A binder for this site on a 2'-5' RNA ligase family protein from Limosilactobacillus faced a mixed chemical surface. Aliphatic and aromatic side chains lay among glutamines and charged residues, many on loops, and covering such polar groups means displacing the water that satisfies them.

The target sequence was: MKLDELYNNINQQGILAIKNHQEQLDKYLLAPETDLRRGLTIINPLPAHIRRNIMFCIQKLTTVEPVQYFYPASDLHITVIDLIAANNKFDLPVTEKEKYIEVLSQIVAQVNLIHWKLKGIIASPGAFLVKGYYSHELLDLRNLIRKELPANNLVLQERYQTISGHVTFARFTKPLQESRQLLDVLAEMKTIDLGQFTTNTLDLVVHDWYNRSPQLISKLPLRY

The starting design was a 63-residue minibinder: SLEDLLEAVLYGWSFEEVIIAFSQQSSDPSALRRFFSAFERYKRSGSKGDVEEVKKELKNLFS

Structure prediction before any mutation:
Amino acid sequence: MKLDELYNNINQQGILAIKNHQEQLDKYLLAPETDLRRGLTIINPLPAHIRRNIMFCIQKLTTVEPVQYFYPASDLHITVIDLIAANNKFDLPVTEKEKYIEVLSQIVAQVNLIHWKLKGIIASPGAFLVKGYYSHELLDLRNLIRKELPANNLVLQERYQTISGHVTFARFTKPLQESRQLLDVLAEMKTIDLGQFTTNTLDLVVHDWYNRSPQLISKLPLRY
Amino acid sequence: SLEDLLEAVLYGWSFEEVIIAFSQQSSDPSALRRFFSAFERYKRSGSKGDVEEVKKELKNLFS
């Protein structure tokens, strides 16, 4: 499936859910003390100018739906790959952590810089997303990790082999109050240019599902 | 397998993971809508009837 087809499929489902008052509410954000999920993930951090552009979209959508959960700028990220998808039994012994760092550093250093274009906002049934478009280096990196982690006897527990490059910036915690106005604002932002950037370094983190206060395990430089 | 995927999805995945993963697997908007609706009802109730509906709609996605 092509990346644009994925984003269109997600948005069709999001728009239908909003129109039919079938939005998915995030129960964990209402009771955050009950959320013990942790996982091991490679994330792509966002430069400050990109975070500011996304915060502009957040401000506009907050005006329409102020009670929903909007990510703080510091939590915004792109998931490169979940190595161990977030779960409530997560445990990473020190020796395994050190082996992940060694192996992933060697893999990531083989891949050239990733070029990003962020363009347009979409809805899922439970979230707002920025569409991220990436150069072939992200695909190459994901495929190399999927090959080399098992070859080095390291666990790879992706739930699915993502092709997405999105940024999640909001989640629904209460029924939508202004669905028609919300749909109008989403339509205005459908093709908004949120900027371009090049990534030279990725972050290996232990984090929760929402990337709140992630524990940096290692920075992973790409090939210059 | 489809049965292994169903068990993992029912008992391990978040709804956001289900939405993105299955939107990646299918271009059929009606089949996706029916599956996501069945999954949402299962998440609310957990009943055997809702589990069977999720199974049915998952099979329809891949038919």

All structures and binding outcomes here were computational predictions, and none was measured.

At the start, the binder's second helix lay against target Ile10, Pro125, Arg159, Tyr160 and Trp209, while its third helix met target Gln13 and Leu16. A script chose the mutations, making each candidate from the running best.

With phenylalanine 39 to leucine and glutamate 40 to alanine, the complex was predicted to be more stable than the starting one. In the binder's third helix, position 39 had no consistent target contact before or after, and position 40 went from grazing target Gln22, Glu23 and Gln24 to grazing only Gln24. Removing an acid near Glu23 may have eased repulsion, though the contacts explained little. Both mutations were carried forward.

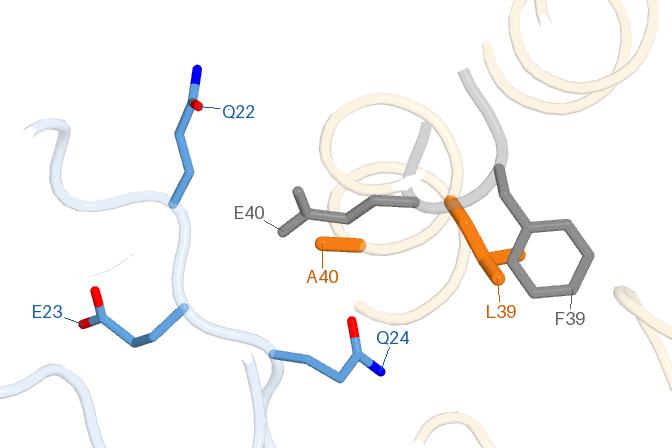
Glutamate 40 to alanine and phenylalanine 39 to leucine near target Gln22, Glu23 and Gln24, with old side chains gray, new ones orange and target residues blue. Each close-up shows one of several predicted models, with close polar atoms joined by dashes; a bond that most other predictions lack is treated as absent in the text.

Phenylalanine 15 to tyrosine with glutamate 17 to arginine was computed to be worse than the running best. In the second helix, Tyr15 added contacts with target Ser124, Pro125 and Gly126, while position 17 exchanged a salt bridge with target Arg159 for one with Asp82. The binder shifted and its Ile20 left target Ile10 and Tyr160, which may have outweighed the gains.

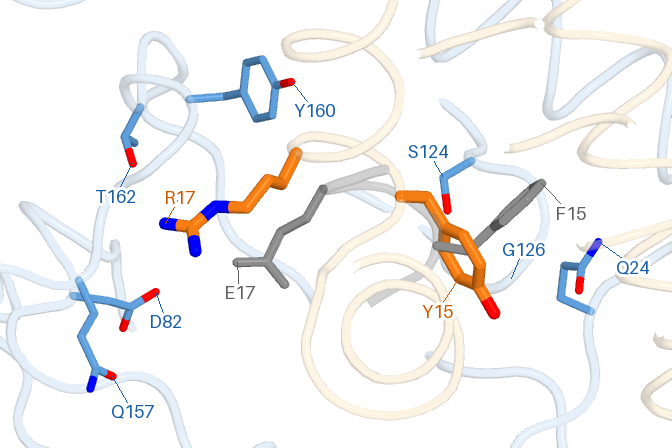
Glutamate 17 to arginine and phenylalanine 15 to tyrosine, with the old binder laid onto the new pose, near target Gln24, Asp82 and Tyr160.

By the model's reckoning, alanine 21 to lysine with proline 29 to serine made a far weaker binder. Binder Ala21 had rested against target Tyr160, and Pro29 had met target Gln12 and Gln13. The candidate could not be placed reliably, so there were no new contacts to interpret.

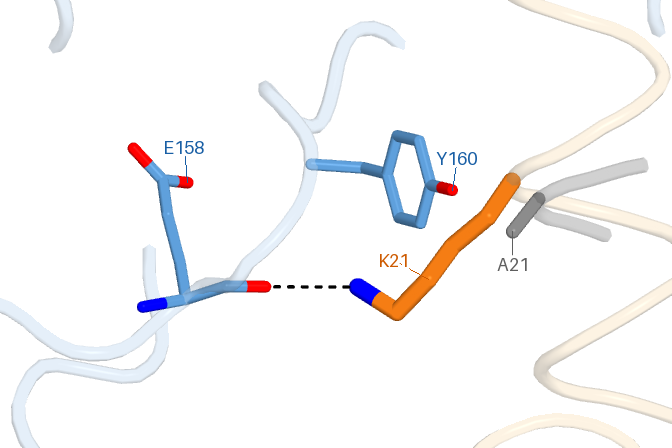
Alanine 21 to lysine, with target Glu158 and Tyr160.

If phenylalanine 15 to tyrosine was paired with phenylalanine 36 to histidine, binding was expected to be poorer. Binder Tyr15 kept the contact with target Gln24, while His36 retained target Gln13 and added Pro125 and a backbone hydrogen bond to Gln24. These contacts did not explain the decline, although partly burying more polar rings may have been costly.

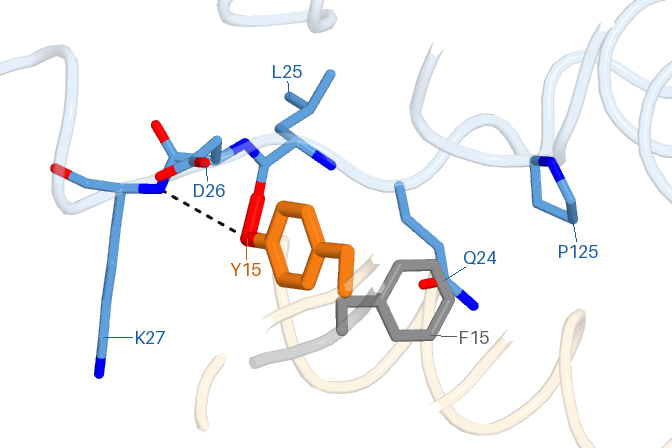
Phenylalanine 15 to tyrosine, with target Gln24, Leu25 and Pro125.

The candidate carrying alanine 21 to glutamate and leucine 32 to lysine was predicted to bind far less tightly. Charges replaced nonpolar side chains beside target Tyr160 and Gln13, and again no dependable pose emerged. Position 21 seemed to tolerate neither charge, though neither was tried alone.

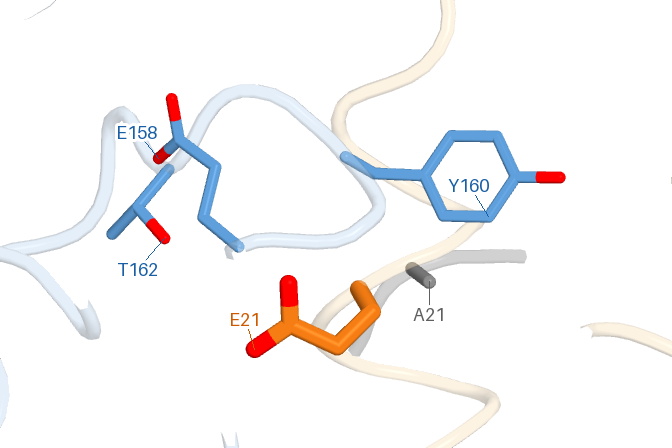
Alanine 21 to glutamate, with target Glu158, Tyr160 and Thr162.

Modelled with the target, glutamate 16 to methionine plus leucine 32 to valine appeared a much weaker binder. Met16, in the second helix, settled against target strand residues Ser124, Ala127 and Leu129, while the shorter Val32 lost a light touch on target Gln13. The binder moved, and its Glu17 stopped packing against target Arg159, so local gains may have come at the expense of the wider fit.

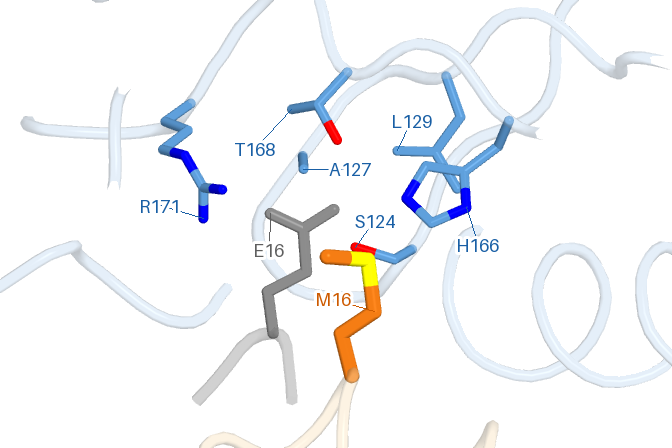
Glutamate 16 to methionine, with target Ser124, Ala127 and Leu129.

Once the binder acquired proline 29 to leucine and leucine 39 to glutamate, the predicted complex was much less stable. Leu29 reached target Gln13 and Leu16, but binder Arg33 lost its backbone hydrogen bond to Gln13, and Phe36 its packing there. Glu39 found no lasting target partner, and its charge may have disturbed the binder's own fold.

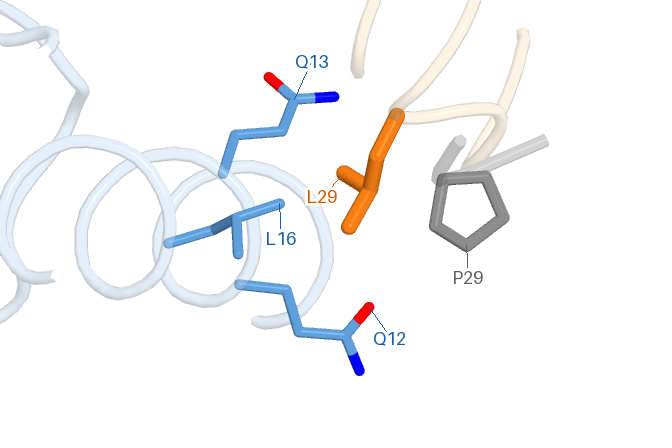
Proline 29 to leucine, with target Gln12, Gln13 and Leu16.

Serine 23 to valine with lysine 43 to asparagine was computed to be better than the running best. In the second helix, position 23 traded a backbone hydrogen bond to target Asn9 for packing against Leu6, Asn9 and Ile10, a largely nonpolar helical patch suited to valine. In the third, Lys43 had only brushed target Gln24, whereas Asn43 lay against target Leu25 and hydrogen-bonded to its backbone. Either could have offset the loss of binder Glu17's salt bridge to target Arg159. Both mutations were kept.

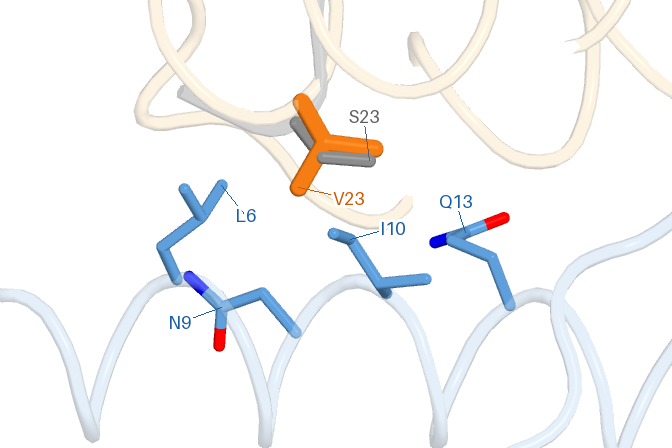
Serine 23 to valine, with target Leu6, Asn9 and Ile10.

The model judged alanine 40 to leucine with arginine 44 to lysine a weaker binder. Leu40 extended its contact from target Gln22 to Gln24, but Lys44 gave up arginine's salt bridge and hydrogen bond to target Glu23. Binder Ser37 and Asn43 also lost hydrogen bonds, suggesting that extra bulk did not repay a disrupted polar network.

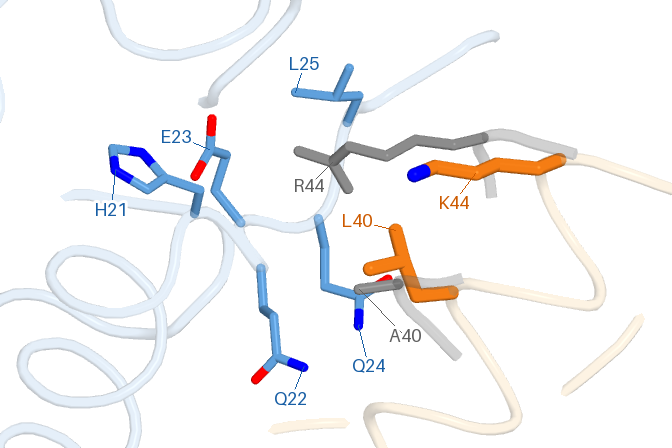
Alanine 40 to leucine and arginine 44 to lysine, with target Gln22, Glu23 and Gln24.

With serine 26 to tryptophan and phenylalanine 36 to alanine, binding was expected to be far poorer. Loop residue Ser26 had skimmed target Met1, and tryptophan found no steady partner. Ala36 made a backbone hydrogen bond to target Gln24 but lost the ring's contacts with Gln13 and Pro125, plausibly leaving a gap.

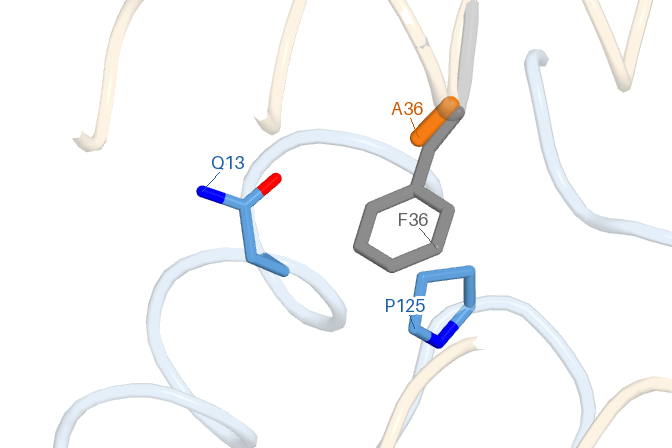
Phenylalanine 36 to alanine, with target Gln13 and Pro125.

The candidate carrying serine 14 to aspartate and alanine 21 to phenylalanine was predicted to bind more tightly. Loop residue Ser14 had hydrogen-bonded to target Arg171 and leaned on Trp209. Aspartate formed salt bridges with target Arg37 and Arg171 and added a hydrogen bond to Trp209, apparently outweighing repulsion from nearby target Asp26. Binder Phe21 offered target Tyr160 a broader nonpolar face, and the bridge from binder Glu17 to target Arg159 returned. Both mutations were carried forward, their separate contributions unknown.

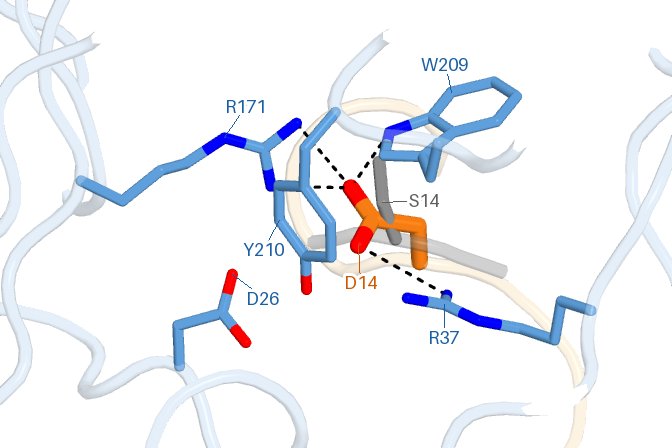
Serine 14 to aspartate, with target Asp26, Arg37, Arg171 and Trp209.

Modelled in the complex, arginine 33 to alanine with glutamate 57 to glutamine seemed no different as a binder. Ala33 lost contact with target Leu16 but kept the backbone hydrogen bond to Gln13, suggesting that the long side chain mattered little. Position 57, in the fourth helix, had no regular target contact either way. The running best was unchanged.

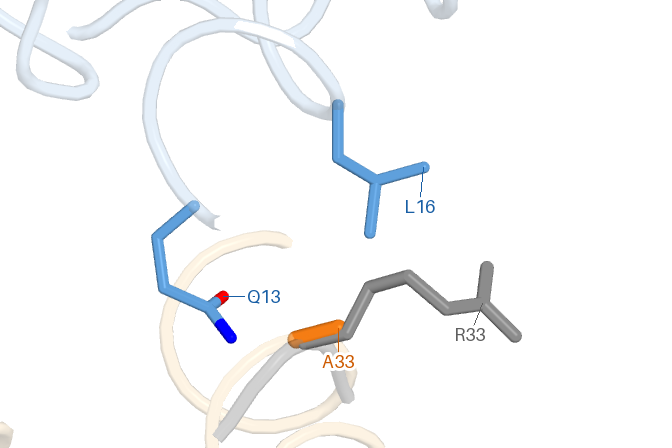
Arginine 33 to alanine, with target Gln13 and Leu16.

Given leucine 32 to methionine and leucine 39 to lysine, the complex was predicted to be less stable. Leu32 had by now settled against target Gln13, which the more flexible methionine hardly reached. Lys39 skimmed target Gln24 just as leucine had, so any cost of its charge may have arisen within the binder.

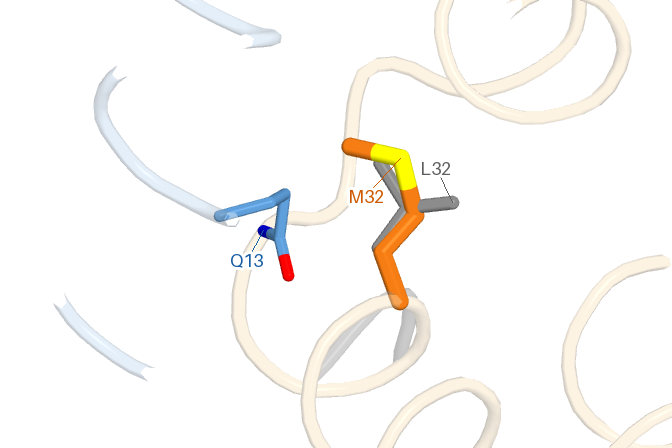
Leucine 32 to methionine, with target Gln13.

Aspartate 14 to tryptophan with glutamate 16 to isoleucine was computed to be far worse than the running best. Trp14 lay against target Arg159 and Trp209, and Ile16 firmed up glancing contacts with target Ala127 and Leu129. However, the salt bridges to target Arg37, Arg171 and Arg159 disappeared, and nonpolar contact was probably a poor substitute.

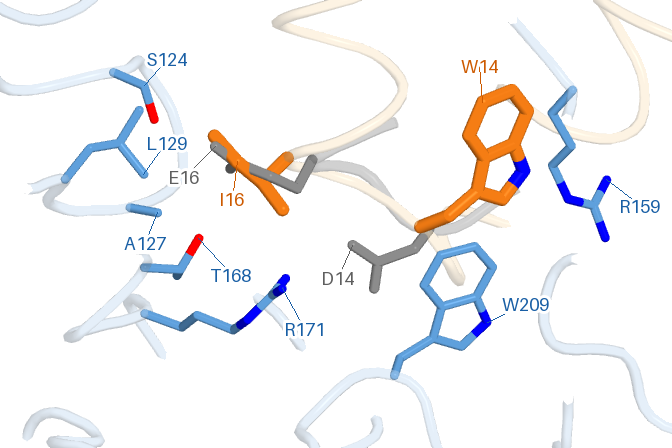
Glutamate 16 to isoleucine and aspartate 14 to tryptophan, with target Leu129, Arg159, Arg171 and Trp209.

By the model's estimate, glutamate 16 to histidine with glutamine 24 to phenylalanine gave a weaker binder. His16 engaged the target more closely than glutamate had, hydrogen-bonding to His166 and Thr168, but binder Asp14 lost its bridge to target Arg37. Phe24, in the second helix, retained target Leu6 and Ile163 while losing Tyr160 and the hydrogen bond to the Gln161 backbone, which a phenyl ring cannot supply. Either polar loss could have been responsible.

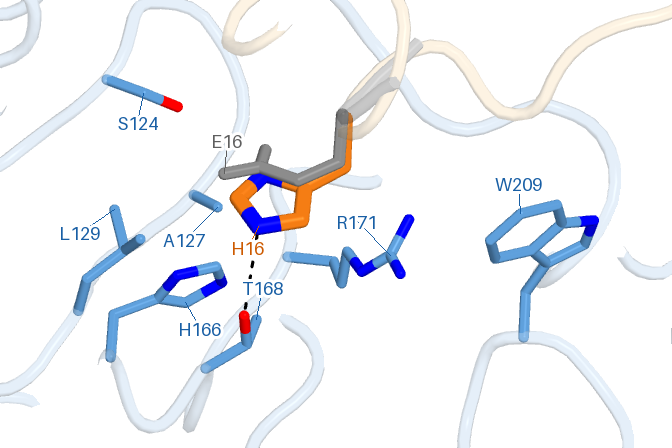
Glutamate 16 to histidine, with target His166, Thr168 and Arg171.

When asparagine 43 to alanine and arginine 44 to lysine were made, binding was expected to be poorer. Ala43 lost the packing and hydrogen bond at target Leu25, and Lys44 again failed to hold target Glu23. Lysine kept the charge, but perhaps lacked the reach and hydrogen-bonding geometry of arginine.

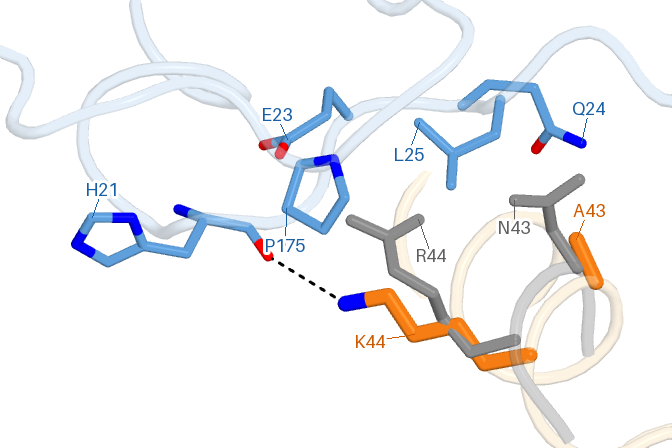
Arginine 44 to lysine and asparagine 43 to alanine, with target His21, Glu23 and Leu25.

The best design overall combined serine 14 to aspartate, alanine 21 to phenylalanine, serine 23 to valine, phenylalanine 39 to leucine, glutamate 40 to alanine and lysine 43 to asparagine. It was predicted to bind far better than the start, with a confidently modelled interface.

Its sequence was: SLEDLLEAVLYGWDFEEVIIFFVQQSSDPSALRRFFSALARYNRSGSKGDVEEVKKELKNLFS

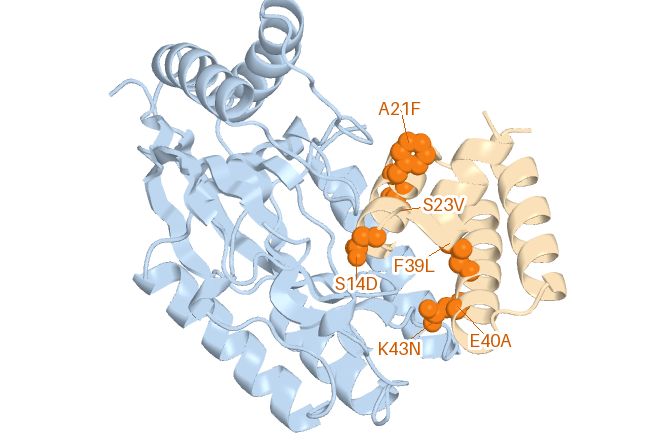
The whole final complex, with the target pale blue, the binder pale orange and side chains that differ from the start as orange spheres.

Because mutations came in pairs, each positional preference remained an inference. The predictions favored acids facing the target's arginines: binder Asp14 at Arg37 and Arg171, and binder Glu17 at Arg159. They favored nonpolar packing elsewhere, with binder Ile20 and Phe21 on target Tyr160, Val23 on target Leu6 and Ile10, Leu32 on target Gln13, and Phe36 spanning target Gln13 and Pro125. Target loops were best met by hydrogen-bonding side chains, namely binder Gln24, Asn43 and Arg44 at target Gln161, Leu25 and Glu23 respectively, with a small residue at binder position 40.

The predictions disfavored candidates that put charge at binder positions 21 or 39, tyrosine at 15 or lysine at 44, or that replaced Leu32 or Phe36. All those replacing binder Glu16 also fared worse despite closer local contacts. Added packing seemed worth having chiefly when the surrounding polar network was preserved or rebuilt.